Biochemist: The target is a subtilisin inhibitor-like protein from Nocardia: MTATWHRIISSSALLGLATAAAIATAGSAAAEPRDCVLDRSPTGATGFCPGGDGYFTVEADCIGVFVTRGGIGFGPYRQSSQRHAYAGPHPEMDATQTHPRAECNEFITGHFGIATDARLYETFR

The starting nanobody is: QLQLQESGPGLVKPSETLSLTCTVSGGSVDDWNYYWGWIRQPPGKGLEWIGHIYNFGNPLYNPSLENRVTISVDTSKNQFSLKLSSVTAADTAVYYCARGPPSSFRDFHRGQGTLVTVSS

A model of the two together, with the target as the first chain:
Amino acid sequence: MTATWHRIISSSALLGLATAAAIATAGSAAAEPRDCVLDRSPTGATGFCPGGDGYFTVEADCIGVFVTRGGIGFGPYRQSSQRHAYAGPHPEMDATQTHPRAECNEFITGHFGIATDARLYETFR
Amino acid sequence: QLQLQESGPGLVKPSETLSLTCTVSGGSVDDWNYYWGWIRQPPGKGLEWIGHIYNFGNPLYNPSLENRVTISVDTSKNQFSLKLSSVTAADTAVYYCARGPPSSFRDFHRGQGTLVTVSS
């Protein structure tokens, strides 16, 4: 009876059983970055996802000075890590591939700022 | 009301560079609350994200295309652009420009789209 299961689903017992079965059948197909950490600094953040699979990116909200074609601007801007990173155990990869950083103070690109917030999210596959 | 309009050639020869421009009205490309991006849909296939950029920030590109793609912003014209180099027939698709909120690729506004065919 679907109505009975809906009542049980609103309890954690049935929801737990359904999720356990789904995890067992779709684990690798639904793999996503897991066990992620975000290490914040005054000018940005560095991410790391030792579990799961897939790609992820770090993004920082910044405030400061930035150079444009029209001159120098001041205000909020956003930076992301320059490339996506790989989630999961990758002993063959180095930190540039597994620990993406979004940097607000990046003088080569003309950005001189501090981080006001940062986040980590799954990106393209 | 926000409007995004794609423009550029509808036919590109193999090995050349596909170049598209998105003209933004009812909003501003220098609004840091949004990313500005490009999406494509090859015939009979689903949507594929090409990449995006925040104004005044660095771009992020789909790994499958990253060595061939450039996205840039022109704040003076309120436009942003796509260049995809070394095209092949596999790059034939409807191309859309898009605006979306940070960290969300499901809640976005896209243009009408423009078909680009890669053919001799």

With each chain numbered sequentially, how does it sit?

Structural biologist: Its CDRs lie across the target's strands, with W32, Y54 and P102 against target R78, and its framework covers target F124. These structures are models, and every effect on binding is an estimate that no experiment has checked.

Biochemist: The first round is G57E, at a CDR2 glycine that grazes target R78, Q79 and H111. Is binding up, down or flat?

Structural biologist: Predicted far down, with no reliable placement of the binder. Glutamate probably lacks room there. The start remains our working design.

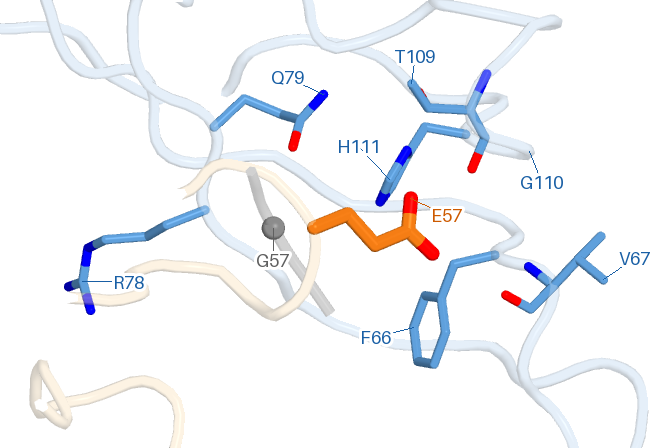
G57E is overlaid on the earlier pose near target R78, Q79 and H111, with the old side chain gray, the new orange and the target blue. Here and below, any dashes link polar atoms that lie close in one sampled model; the text counts only contacts that most of the models share.

Biochemist: N55 in CDR2 has no consistent target contact. Is binding diminished in the N55V variant?

Structural biologist: No, predicted binding is greatly enhanced, and we keep the change. Valine only brushes target T68 and G70, but the binder shifts: its W32 gains target Y77, while its L60 and N62 leave target F124. The benefit may come from that reseating.

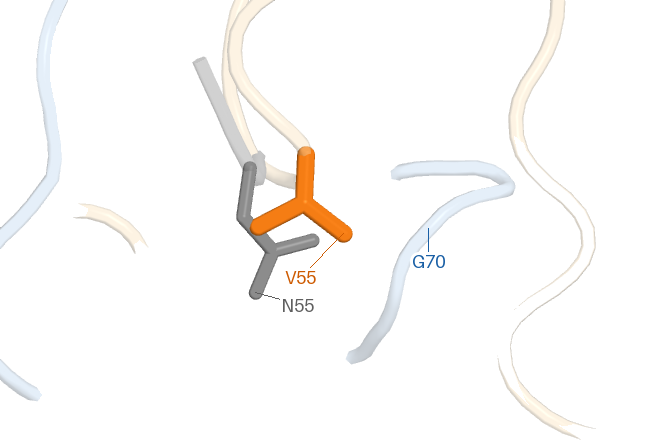
N55V is shown beside target G70.

Biochemist: L60 in CDR2 rests on target T57, Q82, R83 and H84. S103 in CDR3 hydrogen-bonds to target E59 and touches R119 and Y121. In which direction does L60F with S103W push binding?

Structural biologist: Steeply downward in the prediction, so neither stays. Phenylalanine loses target T57, and tryptophan finds no lasting partner. Either could be too bulky.

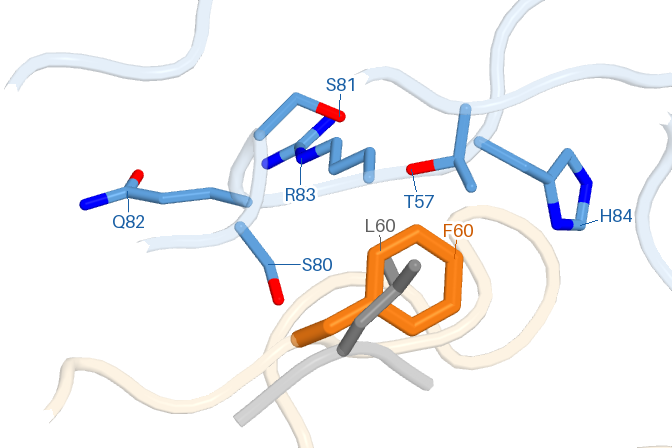
L60F is shown with target T57, Q82, R83 and H84.

Biochemist: V55A and S103A trim the valine near target G70 and the serine bonded to target E59. Up, down or flat?

Structural biologist: About flat, as computed, and the working design stands. Binder A55 has no regular contact, while A103 keeps target R119 and Y121 but loses E59. Perhaps removing asparagine at 55 matters more than adding valine.

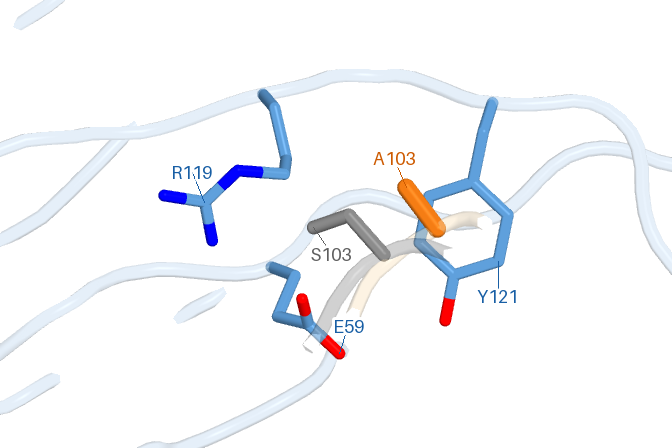
S103A is shown with target E59, R119 and Y121.

Biochemist: W32 in CDR1 lies on target P76, Y77 and R78, and P102 in CDR3 also meets R78. Do W32F and P102S together diminish binding?

Structural biologist: Yes, modelled binding is diminished, so both are dropped. The smaller ring keeps target P76 and the backbone bond to R78, but loses its other packing. Serine adds a hydrogen bond to R78, while binder S103 leaves target R119 and Y121. Lost packing may outweigh new bonds, though the changes aren't separated here.

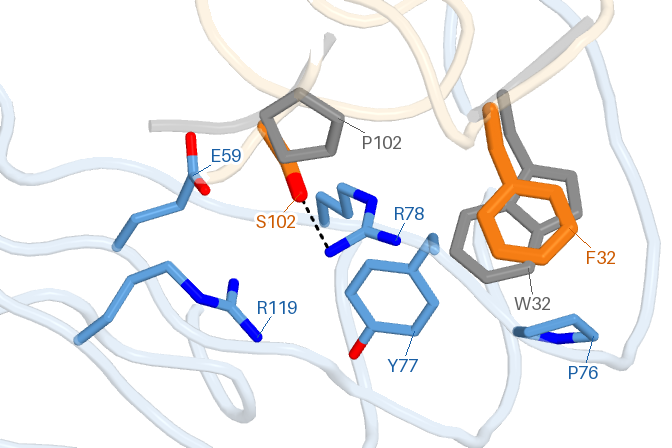
W32F and P102S are shown with target P76, Y77 and R78.

Biochemist: Binder V55 skims target T68 and G70, and S104 in CDR3 skims target Y121. Which way does V55L with S104L push binding?

Structural biologist: Sharply downward, by prediction, and we keep neither. No dependable pose emerges, so crowding by either leucine is only a guess.

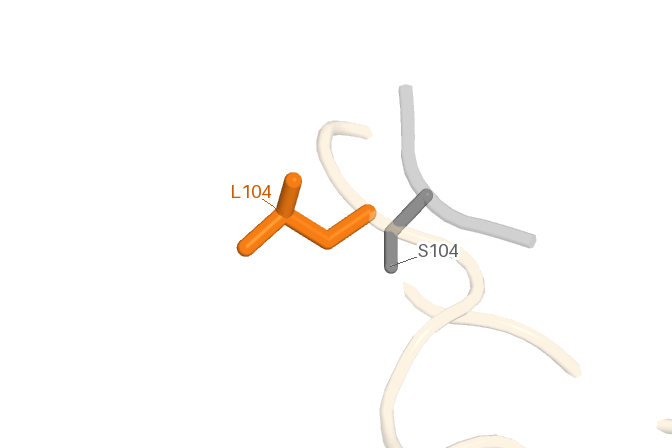
S104L is overlaid on the earlier pose.

Biochemist: This round pairs S103Y with F105T in CDR3. The serine bonds to target E59, and the phenylalanine covers target Y121, T123 and F124. Up, down or flat?

Structural biologist: Predicted up, and both join the working design. Tyrosine lies against target E59, R119 and Y121, keeps the backbone bond to E59 and hydrogen-bonds to D61. Threonine retains target T123 and F124. Binder I39 also gains target F124, and binder H52 bonds to E59. The loop may fit more snugly, but I can't credit either change alone.

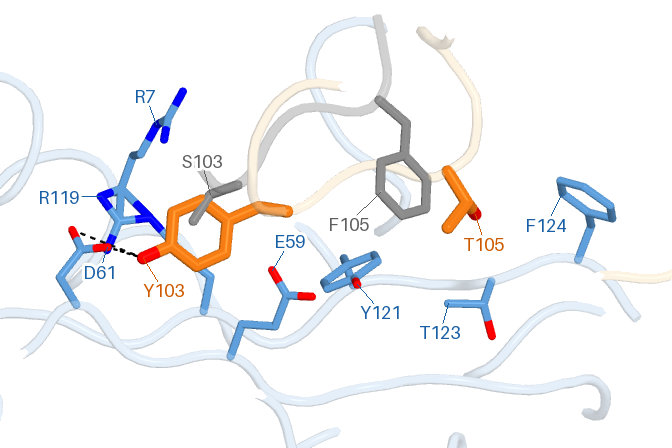
S103Y and F105T are shown with target E59, D61, Y121 and F124.

Biochemist: Is binding diminished by P102S alone, replacing the proline against target R78?

Structural biologist: Yes, it is predicted to weaken, so proline stays. Serine still touches R78, but binder I39, W49 and H52 lose contacts with target F124, R125 and E59, respectively. Proline's rigid ring probably helps shape CDR3.

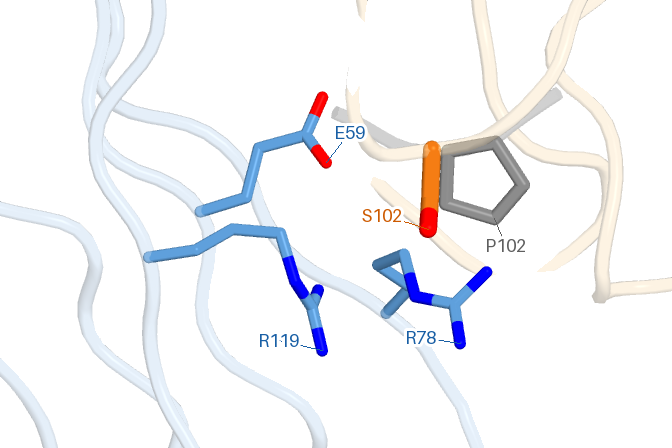
P102S is shown with target E59, R78 and R119.

Biochemist: In CDR2, Y54 hydrogen-bonds to target E59 and leans on E59 and R78, while Y61 pairs backbones with target Q82. Where do Y54T and Y61K push binding?

Structural biologist: Far downward in the model, with no trustworthy pose, so both tyrosines stay. I suspect the loss of Y54's ring and reach, since lysine could still make a backbone bond, but neither change is isolated.

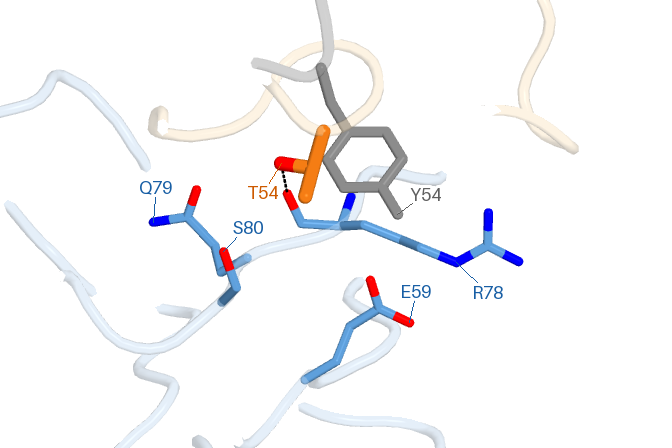
Y54T is shown with target E59, R78, Q79 and S80.

Biochemist: G57T returns to the glycine beside target R78, Q79 and H111. Up, down or flat?

Structural biologist: Computed far down, again without a convincing pose, so glycine stays. With glutamate and threonine both disfavored, this spot may need glycine's small size or its unusual backbone angles.

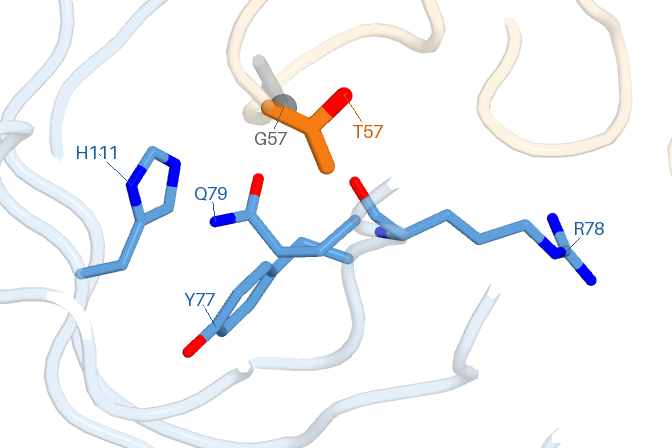
G57T is overlaid on the earlier pose near target R78, Q79 and H111.

Biochemist: F108 in CDR3 sits against target F124. Is binding diminished in the F108R variant?

Structural biologist: Yes, heavily in the prediction, and we discard it. Arginine holds no steady contact, the binder shifts, and its I39 also loses F124. A charged side chain likely disrupts the hydrophobic cluster around that ring.

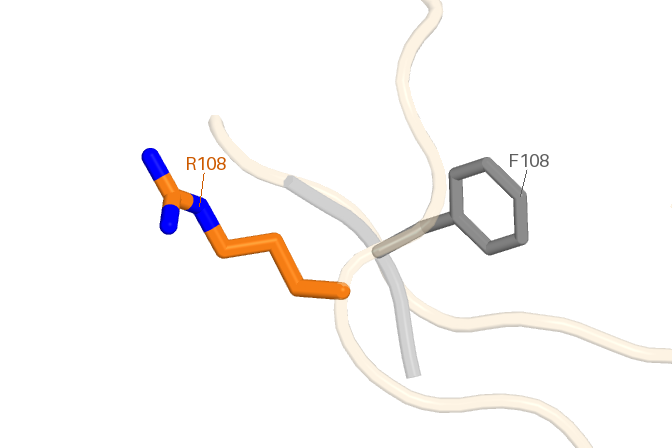
F108R is shown with the old binder overlaid on the new pose.

Biochemist: N58 in CDR2 touches target Q79, bonds to it through the backbone, and bonds to the backbone of target S80. In which direction does N58S push binding?

Structural biologist: Upward, as modelled, so it enters the working design. Serine keeps the Q79 bond and trades S80 for hydrogen bonds to target E106 and T109. Its short side chain and hydroxyl seem better matched to this polar patch.

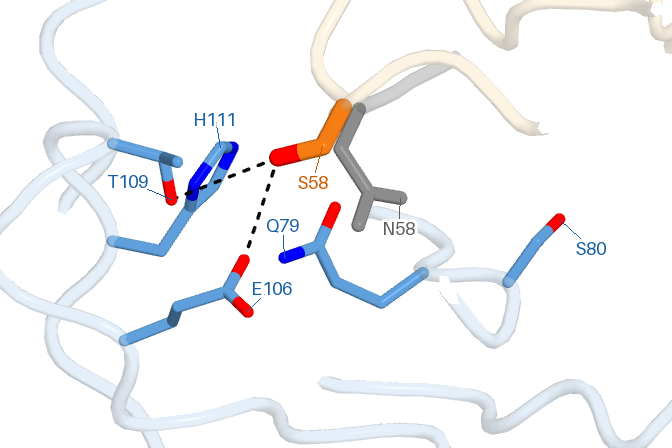
N58S is shown with target Q79, S80, E106 and T109.

Biochemist: Y103G removes the ring touching target E59, R119 and Y121, along with the hydroxyl near D61. Up, down or flat?

Structural biologist: Predicted roughly flat, and tyrosine stays. Glycine retains only the backbone bond to E59, while binder W49 gains target T123 and binder T105 bonds to target E122. Those may compensate, or the ring may contribute less than its contacts suggest.

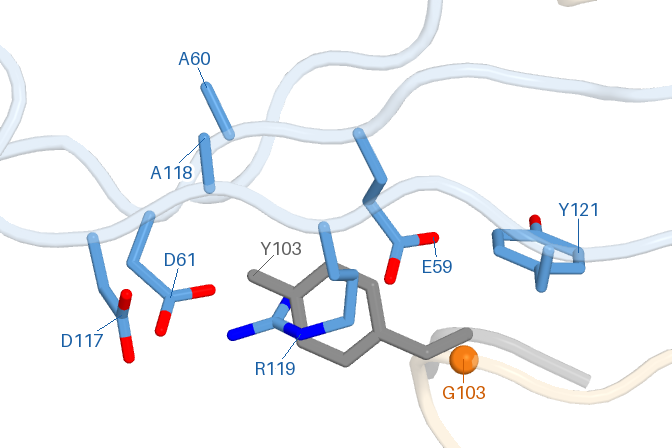
Y103G is shown with target E59, D61, R119 and Y121.

Biochemist: F56 in CDR2 nestles against target F66, G70 and G71, with a backbone bond to H111. Does F56E diminish binding?

Structural biologist: Yes, the expected loss is large, so we drop it. Glutamate keeps F66 and the backbone bond but loses both target glycines. A carboxylate probably suits this largely nonpolar surface poorly.

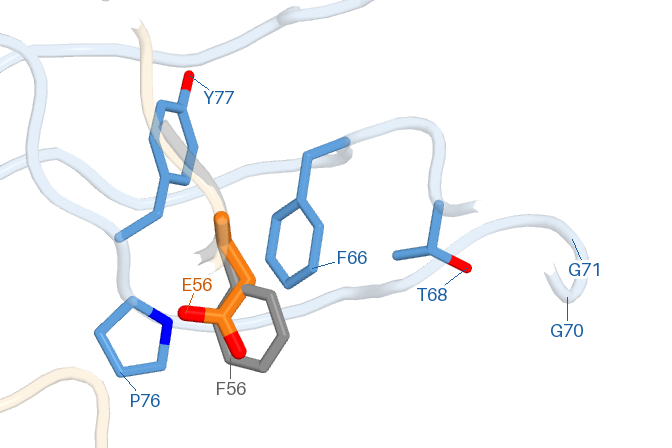
F56E is shown with target F66, G70 and G71.

Biochemist: Binder Y103 contacts target E59, D61, R119 and Y121. Binder T105 touches target T123 and F124 and bonds to the latter's backbone. Which way does Y103A with T105F push binding?

Structural biologist: Strongly downward, by prediction, and neither is kept. Alanine holds only R119 and Y121. Phenylalanine adds Y121 but loses the hydrogen bond, and binder I39 and L47 come off target F124. Since other rounds tolerate small residues at 103, I suspect bulk at 105, though this pair can't prove it.

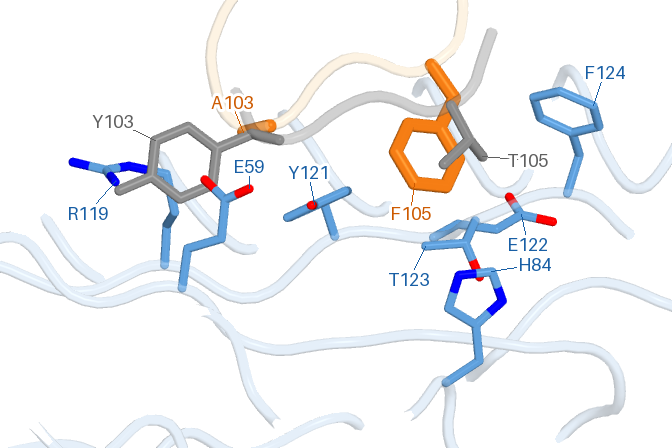
Y103A and T105F are shown with target R119, Y121, T123 and F124.

Biochemist: F56V puts a smaller hydrophobic residue where the ring meets target F66, G70 and G71. Up, down or flat?

Structural biologist: Far down in the model, so phenylalanine stays. Valine touches target F66 and Y77 but loses the glycines and the H111 bond. Hydrophobicity alone seems insufficient without the ring's breadth.

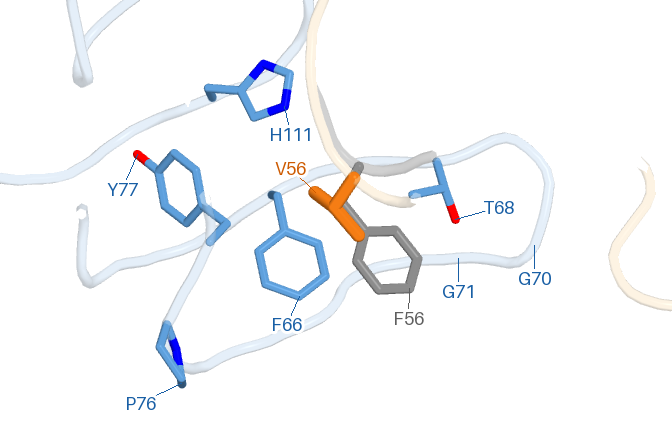
F56V is shown with target F66, G70, G71 and Y77.

Biochemist: Which design comes out best overall?

Structural biologist: The one carrying N55V, N58S, S103Y and F105T, which has a confidently modelled interface and is predicted to bind far better than the start: QLQLQESGPGLVKPSETLSLTCTVSGGSVDDWNYYWGWIRQPPGKGLEWIGHIYVFGSPLYNPSLENRVTISVDTSKNQFSLKLSSVTAADTAVYYCARGPPYSTRDFHRGQGTLVTVSS

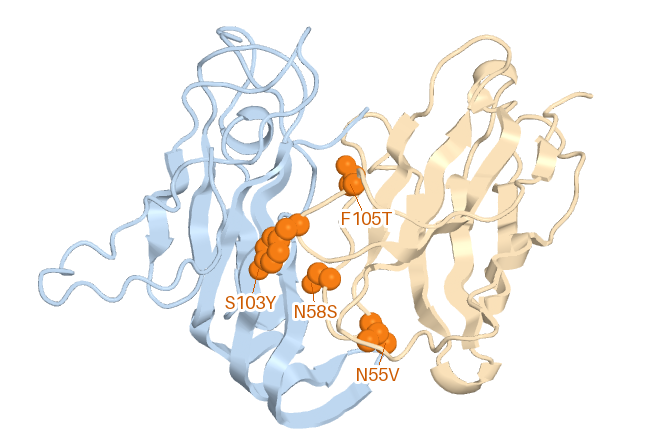
The final complex has the target pale blue and the binder pale orange, with side chains that differ from the start as orange spheres.

Biochemist: So what does this target want from a binder?

Structural biologist: The predictions favor aromatic rings at binder 56, against target F66, and at binder 108, within the hydrophobic cluster around target F124. They favor binder P102 against target R78, probably alongside W32 and Y54, though that evidence comes from paired changes. Small hydroxyl residues suit binder 58, near target E106 and T109, and probably binder 105, beside the target's tail. Binder 55 does well with valine and apparently alanine, while 103 accepts tyrosine or glycine. In the binder, the predictions argue against replacing G57, putting glutamate or valine at 56, placing arginine at 108, or adding bulk through the pairs L60F with S103W and V55L with S104L.